# A helical minibinder for a DUF1320 protein

A surface that sets oily side chains beside charged ones poses a double problem: a binder must shield the first from water while leaving the second either solvated or paired. The target here, a DUF1320 domain-containing protein from Verrucomicrobiota, offers such a site, and the binder is a helical protein of 88 residues. All structures and verdicts on binding come from computed predictions of the interface, and none is measured.

Target sequence: MWKRIKKEEMTAYVGEEMLAGVDGVLEAVIAWVRGEIRSAKRYELSTDELELPVELKHAVCNLVMECVMNRLNFVPTEGQQEAIREARKLIERVAKGKLVLSTPDKGETRHTRKVIDLVSGRSFDATNFTMKGL

Starting binder: SREDRRIEQRLMEEMKPLLIKWMVQLGEAPTEELDALLEEILGEAREFLRSQGVSEKVQEAVFRKVEKIVRNLLADAKAYNARQAARQ

In silico complex, binder last:
Amino acid sequence: MWKRIKKEEMTAYVGEEMLAGVDGVLEAVIAWVRGEIRSAKRYELSTDELELPVELKHAVCNLVMECVMNRLNFVPTEGQQEAIREARKLIERVAKGKLVLSTPDKGETRHTRKVIDLVSGRSFDATNFTMKGL
Amino acid sequence: SREDRRIEQRLMEEMKPLLIKWMVQLGEAPTEELDALLEEILGEAREFLRSQGVSEKVQEAVFRKVEKIVRNLLADAKAYNARQAARQ
């Protein structure tokens, strides 16, 4: 199942007082993650540019948290840093086609055969992440 | 100096609530209001730093960091507003 992430769901990650400020970052991270899914050349993407597989929601929210914190020059806690690292690893696996993702219409899971993977994916760098050209 | 750097770090920590408020204000403002809002925000930053009883050198160092953050937030707000306008 693919859904839009509601910005209110970000309260578990960035705090309620920041919600009005996260829309642009959330959209930029969604666009980046959709680009990674597309680059794997194995997944059907929703035609809604703001939709993502629900199984990626937690990872995306942590990446949005990282971007917001970097914008404000805040230092993540050790627990936040670990969650961010896990989110990056998950998106890297998606870009390599190693993760099973639900389809946009029914939330059905498609099995992707394991492929010997020649890694050449782009890494996400929230420190330099901007909305240039978006 | 080492003491100056310690004071600067403390002031940045104390300014976190202001940085959050400013991010929200910039994110909600329409494009035509953003330049005026920037000037209000920078004035607010200077008033806060003046109130802290620290040297002019420390105030300026912290203000330069804050200004950079705020100008980046402004650029983000302008880009977001432009993208929303293009969706009509």
């Amino acid at each position: 199942m693919w859904k839009r992430i509601k910005k209110e769901e970000m309260t578990a990650y960035v705090g309620e007082e920041m919600l009005a400020g996260v829309d642009g970052v959330l959209e930029a991270v969604i666009a980046w993650v959709r680009g990674e899914i597309r680059s794997a050349k194995r997944y059907e993407l929703s035609t809604d540019e703001l939709e993502l597989p629900v199984e990626l929601k937690h990872a995306v929210c942590n990446l949005v948290m990282e971007c917001v914190m970097n914008r404000l020059n805040f230092v993540p806690t050790e627990g936040q840093q670990e969650a961010i690292r896990e989110a990056r690893k998950l998106i890297e696996r998606v870009a390599k086609g190693k993760l099973v993702l639900s389809t946009p219409d029914k939330g059905e899971t498609r099995h992707t055969r394991k492929v010997i993977d020649l890694v050449s994916g782009r890494s996400f760098d929230a420190t330099n992440f901007t909305m240039k050209g978006l | 100096s080492r003491e100056d750097r310690r004071i600067e770090q403390r002031l940045m920590e104390e300014m976190k609530p202001l940085l959050i408020k400013w991010m929200v204000q910039l994110g909600e403002a329409p494009t035509e209001e953003l330049d005026a809002l920037l000037e209000e925000i920078l004035g607010e930053a200077r008033e806060f730093l003046r109130s802290q009883g620290v040297s002019e050198k420390v105030q300026e160092a912290v203000f330069r960091k804050v200004e950079k953050i705020v100008r980046n937030l402004l650029a983000d707000a302008k880009a977001y507003n432009a993208r929303q306008a293009a969706r009509q």

Initially, the binder's helices 1 and 3 cover a hydrophobic patch formed by the target's Met18, Val68, Leu72 and Phe74. Helix 3 also forms salt bridges with the target's Arg71, Glu27 and Glu49. Each design carries two binder substitutions, chosen by a script, and is compared with the template, the best design up to that point.

## The edges of the hydrophobic patch

The first design changes glutamate 28 to aspartate and leucine 73 to tyrosine, and it scores far below the template. Glu28, on helix 1, rests against the target's Ala20, while Leu73, on helix 3, meets the target's Leu72. The variant cannot be placed reliably. A shorter acid or a bulkier, more polar ring could each disturb the fit.

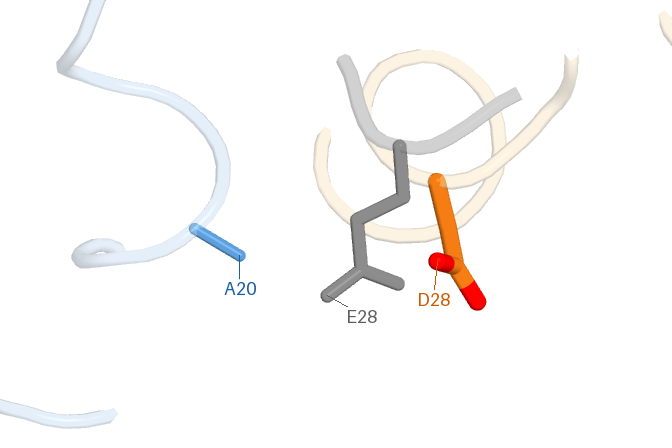
Glutamate 28 to aspartate, overlaid on the template's pose near target Ala20, with the old side chain gray, the new one orange and target residues blue. Each close-up shows one of several predicted models, with close polar atoms joined by dashes; the text goes by what most predictions agree on, which may be fewer bonds.

Changing leucine 19 to phenylalanine and isoleucine 20 to threonine gives a design that is much less likely to bind, by the model. Leu19 only grazes the target, but Ile20 lies against the target's Glu17, Met18 and Phe74. No dependable pose emerges. Threonine may bring a hydroxyl into an oily contact, although the added ring could also interfere.

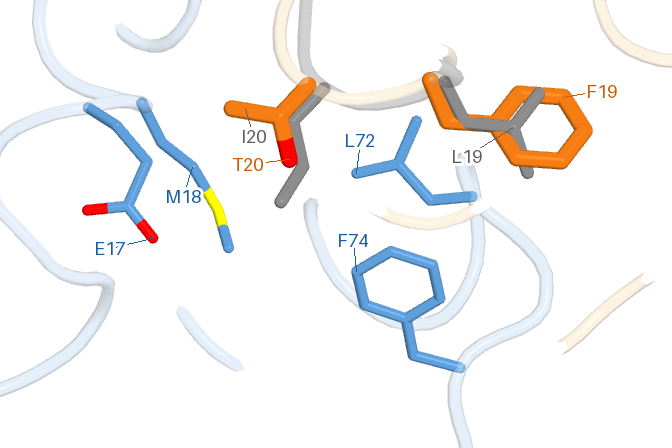
Isoleucine 20 to threonine and leucine 19 to phenylalanine, overlaid on the template's pose beside target Glu17, Met18, Leu72 and Phe74.

With glutamate 28 to glutamine and alanine 85 to arginine, the design scores above the template and replaces it. Gln28 keeps the contact with the target's Ala20, position 85 makes no steady contact before or after, and the binder's Asp76 loses touch with the target's Met131. Removing a charge near an acidic stretch of the target may help, but the contacts do not explain the gain.

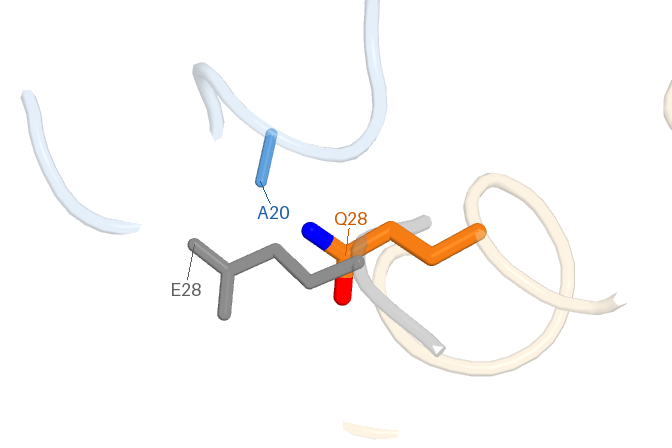
Glutamate 28 to glutamine beside target Ala20.

## Helix 1 and the acidic rim

Lysine 16 to methionine, together with tyrosine 80 to leucine, is expected to make a much weaker binder. In the template, Lys16 leans on the target's Phe74, and Tyr80 of helix 3 covers the target's Asp23, Gly24 and Glu27. The variant's position is uncertain. Both substitutions remove polar groups, and leucine may be a poor replacement for a flat ring over glycine.

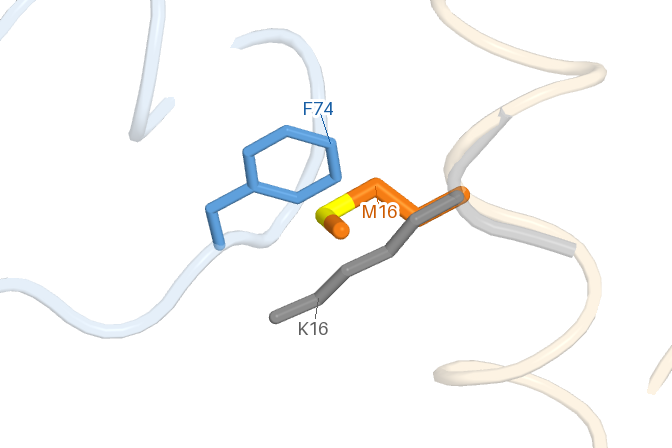
Lysine 16 to methionine, overlaid on the template's pose next to target Phe74.

A design bearing lysine 16 to tryptophan and arginine 83 to lysine also scores far below the template. Arg83 had formed a salt bridge with the target's Glu27 and a hydrogen bond to the backbone of its Gly24. No convincing complex results. Lysine keeps the charge but offers fewer hydrogen-bonding directions, and tryptophan may crowd the target's Phe74.

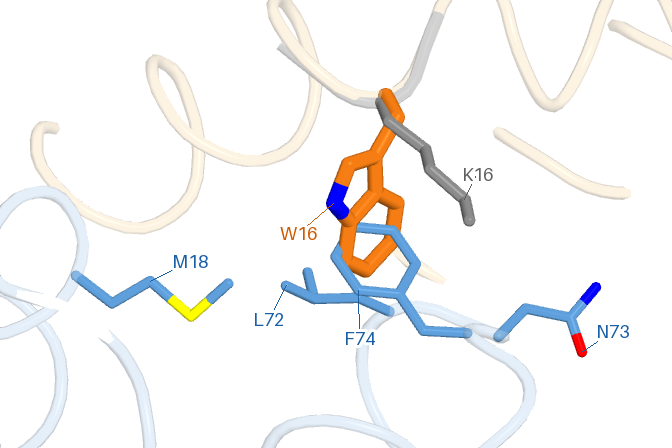
Lysine 16 to tryptophan, overlaid on the template's pose near target Met18, Leu72, Asn73 and Phe74.

When isoleucine 20 to valine accompanies arginine 87 to histidine, binding is far less likely, by the model. Val20 retains isoleucine's partners. Arg87 had bridged the target's Glu27 and Glu49, whereas the shorter, mostly neutral histidine merely brushes Glu49. The lost salt bridges are the more visible cause, though valine's smaller volume may contribute.

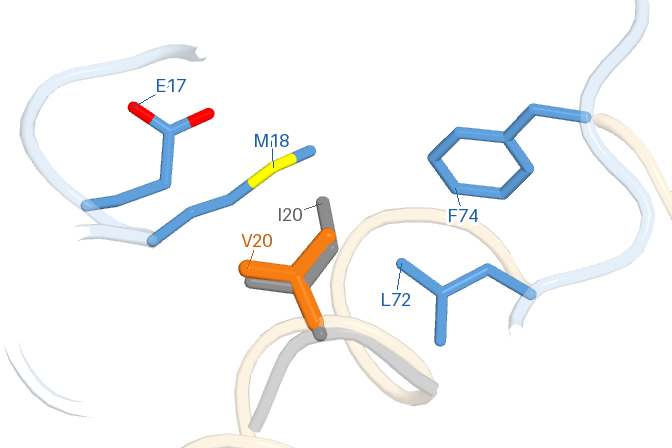
Isoleucine 20 to valine among target Glu17, Met18, Leu72 and Phe74.

Valine 24 to phenylalanine and glutamine 28 to tyrosine yield a design expected to be a far weaker binder. Val24 lightly touches the target's Glu17, Met18, Ala20 and Gly21, and Gln28 adjoins Ala20. With rings at both positions, the model finds no trustworthy placement, perhaps because the helices run too close together to admit them.

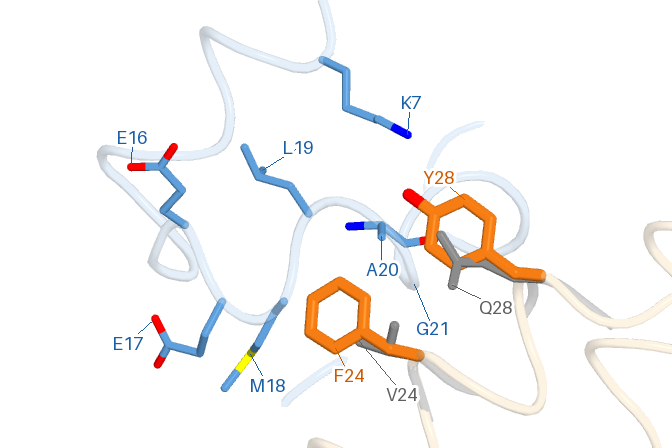
Valine 24 to phenylalanine and glutamine 28 to tyrosine, overlaid on the template's pose near target Glu17, Met18, Ala20 and Gly21.

## The center of the patch and its flanks

The design with methionine 23 to leucine and alanine 75 to arginine is more likely to bind, by the model, and becomes the template. Met23 reached the target's Met18, Val68 and Leu72; Leu23 keeps Met18 and Leu72 as the binder shifts. Position 75 has no steady partner in either form. Leucine's lower flexibility might help, but the contacts alone give no clear reason.

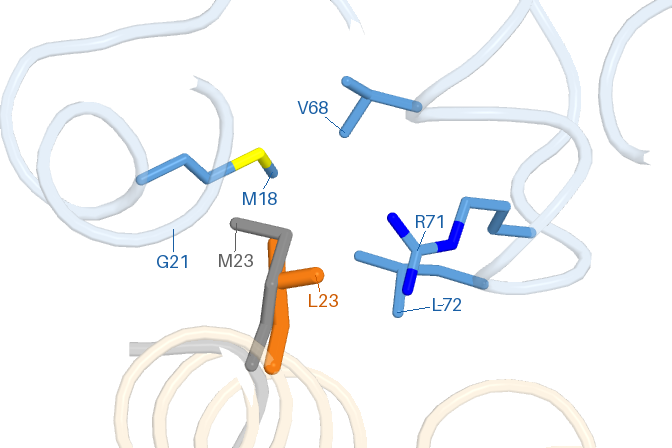
Methionine 23 to leucine amid target Met18, Gly21, Val68, Arg71 and Leu72.

Leucine 23 to methionine with glutamine 28 to glutamate scores far below this template. Met23 touches the target's Met18, Gly21, Val68 and Leu72, and Glu28 still meets Ala20, but the binder moves and its Val24 loses Met18. More contacts need not mean a better prediction. Since Arg75 and Arg85 remain, the template's advantage appears to depend on position 23, position 28 or both.

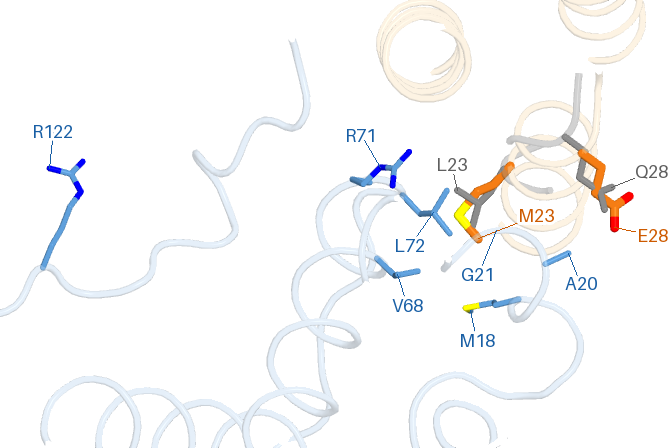
Leucine 23 to methionine and glutamine 28 to glutamate near target Met18, Ala20, Gly21, Val68 and Leu72.

Pairing lysine 16 to tryptophan with isoleucine 69 to valine makes binding much less likely, by the model. The original residues contact the target's Phe74 and Leu72, respectively, and the variant has no well-defined pose. Valine may leave a gap beside Leu72. Tryptophan 16 has now fared badly with two different companions, which casts suspicion on it without isolating its effect.

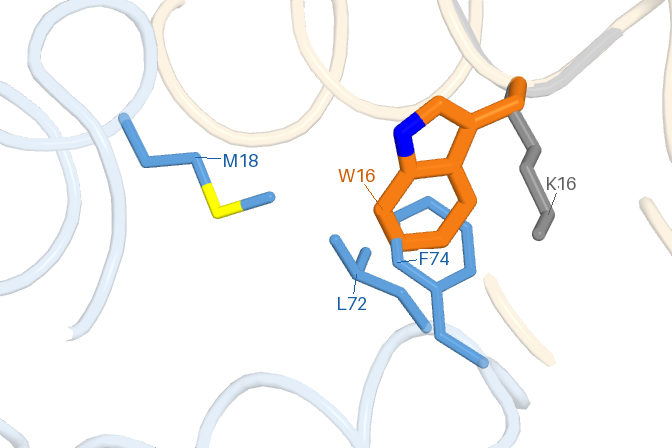
Lysine 16 to tryptophan, overlaid on the template's pose beside target Met18, Leu72 and Phe74.

A much weaker binder is expected from lysine 16 to glutamate and isoleucine 20 to phenylalanine. Both original side chains touch the target's Phe74, and the variant's placement is unresolved. The reversed charge may be unwelcome near the target's Glu17, or the ring may not fit the space that isoleucine fills.

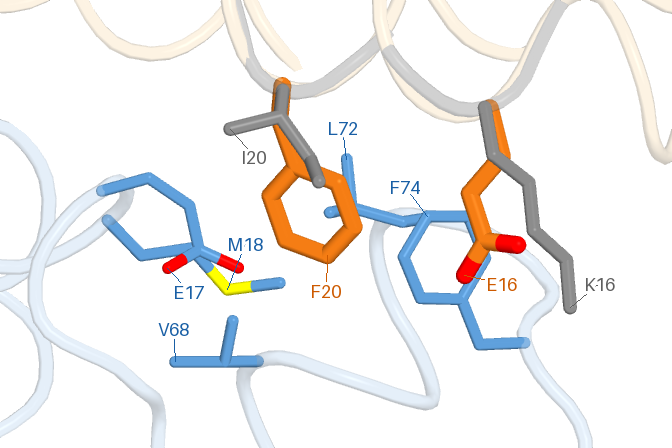
Isoleucine 20 to phenylalanine and lysine 16 to glutamate, overlaid on the template's pose near target Glu17, Met18, Val68, Leu72 and Phe74.

Lysine 16 to phenylalanine plus leucine 19 to valine scores far below the template. The binder adopts a different pose: both positions leave the target's Phe74, with Phe16 meeting the target's Val29, Trp32, Leu63 and Cys67, and Val19 its Phe129. An exposed hydrophobic ring may favor a competing arrangement.

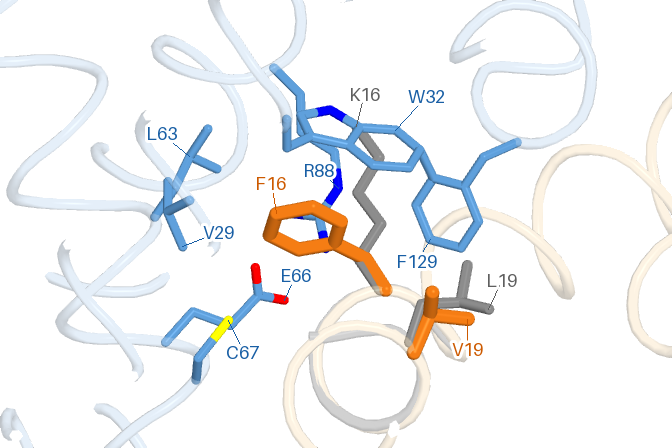
Lysine 16 to phenylalanine and leucine 19 to valine, with the old binder overlaid on the new pose, near target Val29, Trp32, Leu63, Cys67 and Phe129.

Arginine 5 to glutamate and leucine 23 to phenylalanine produce a design expected to be a stronger binder, and it is the new template. Position 5 makes no steady target contact either way. As the pose adjusts, Phe23 keeps the target's Met18 and Leu72 and adds Gly21, Val22, Val25 and Val68. A rigid ring plausibly fills this hydrophobic hollow better than leucine or flexible methionine, although its effect is not separated from that of Glu5.

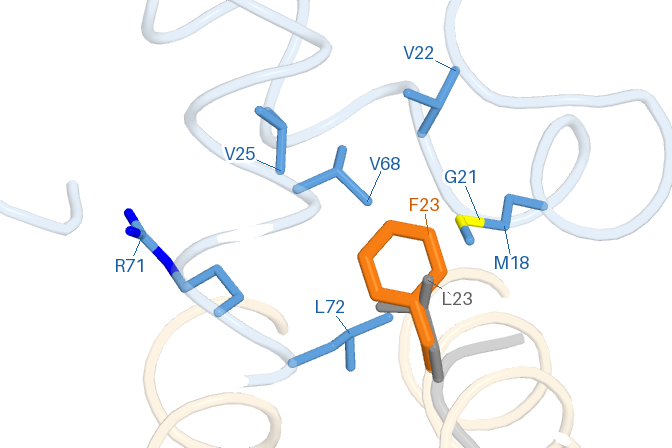
Leucine 23 to phenylalanine among target Met18, Gly21, Val22, Val25, Val68 and Leu72.

## Helix 3 and the neighboring face of helix 1

With glutamine 28 to valine and aspartate 76 to isoleucine, the design is far less likely to bind, by the model. Gln28 had touched the target's Ala20, and Asp76 had formed a salt bridge with its Arg71. No reliable pose remains. Isoleucine cannot pair with that charge, and both new side chains branch near the backbone, which may hinder packing.

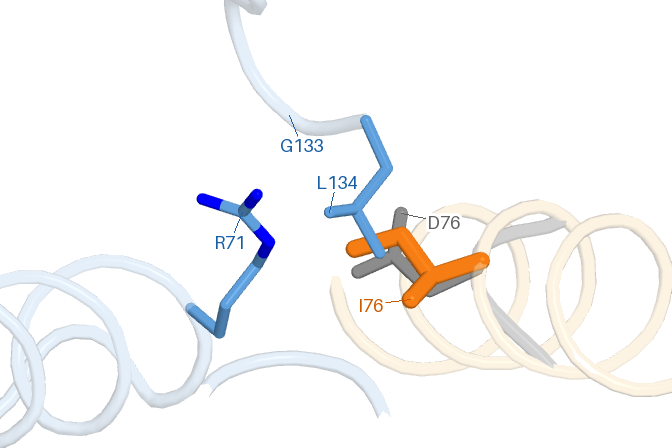
Aspartate 76 to isoleucine, overlaid on the template's pose near target Arg71, Gly133 and Leu134.

The milder-looking pair isoleucine 69 to leucine and aspartate 76 to asparagine likewise scores far below the template, with no secure placement. Leucine alters the shape presented to the target's Leu72, while asparagine keeps aspartate's size but lacks its charge. Together with the preceding design, this suggests that the salt bridge to the target's Arg71 matters.

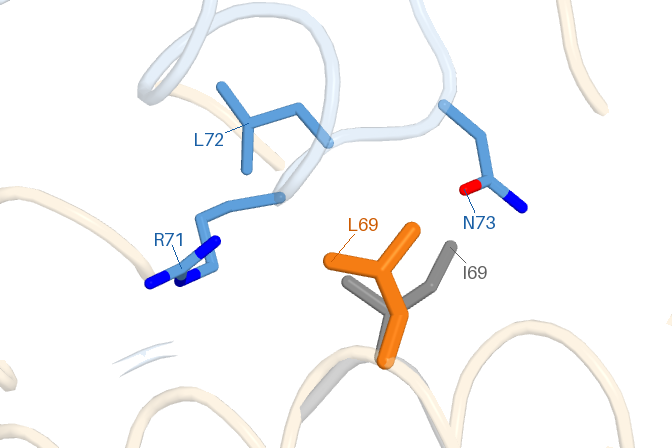
Isoleucine 69 to leucine, overlaid on the template's pose beside target Arg71, Leu72 and Asn73.

Phenylalanine 23 to lysine and tyrosine 80 to aspartate give what is expected to be a much weaker binder, and the model cannot settle on a pose. In the template's arrangement, lysine would bury a charge in the hydrophobic hollow, and aspartate would face the target's like-charged Asp23 and Glu27. Either could be costly.

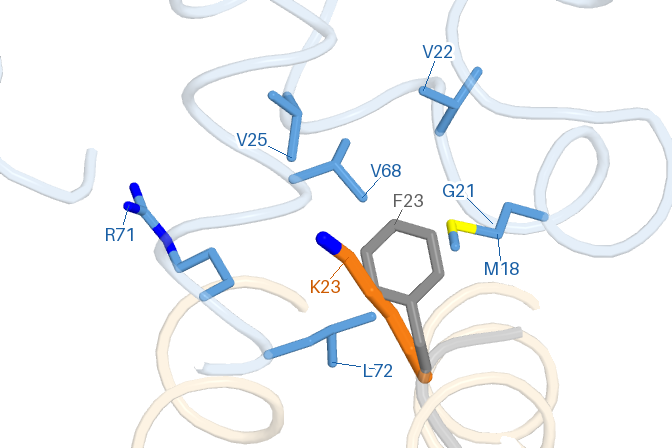
Phenylalanine 23 to lysine, overlaid on the template's pose amid target Met18, Val22, Val25, Val68 and Leu72.

Valine 24 to glutamine, combined with arginine 83 to lysine, scores far below the template. Val24 had rested on the target's Met18, whereas Gln24 only skims Glu17 and Ala20. The binder shifts, and Phe23 loses the target's Val22. Position 83 touches the target's Glu27 only lightly before and after, so disturbed hydrophobic packing seems the likelier cause.

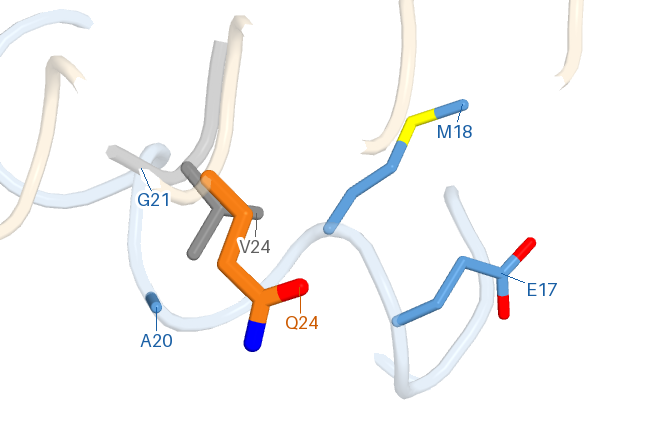
Valine 24 to glutamine near target Glu17, Met18, Ala20 and Gly21.

## The interface as a whole

The best design carries arginine 5 to glutamate, methionine 23 to phenylalanine, glutamate 28 to glutamine, alanine 75 to arginine and alanine 85 to arginine. It scores far above the starting binder, and its interface is predicted with confidence.

Its sequence: SREDERIEQRLMEEMKPLLIKWFVQLGQAPTEELDALLEEILGEAREFLRSQGVSEKVQEAVFRKVEKIVRNLLRDAKAYNARQRARQ

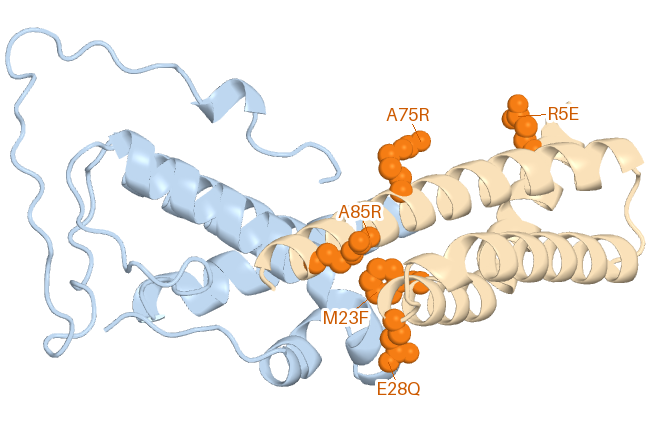
The final complex, with the target pale blue, the binder pale orange and side chains that differ from the start as orange spheres.

Because substitutions come in pairs, preferences at single positions remain inferences. The predictions favor a hydrophobic center, with the binder's Phe23 in the hollow between the target's Met18, Val25, Val68 and Leu72. Around it they favor aliphatic side chains: Ile20 and Val24 against the target's Met18, and Ile69 and Leu73 against its Leu72. At the edges, the binder's Lys16 suits the target's Phe74, and neutral Gln28 suits its Ala20.

Along helix 3, the predictions favor complementary polar chemistry: Asp76 opposite the target's Arg71, Tyr80 over its Gly24, and Arg87 reaching its Glu27 and Glu49, with the binder's Gln84 also hydrogen-bonding to Glu27 and Arg83 retained nearby. They disfavor designs that put charge in the hollow, add aromatic bulk around it, replace Lys16, set an acid against the acidic rim, or remove the salt bridges at positions 76 and 87.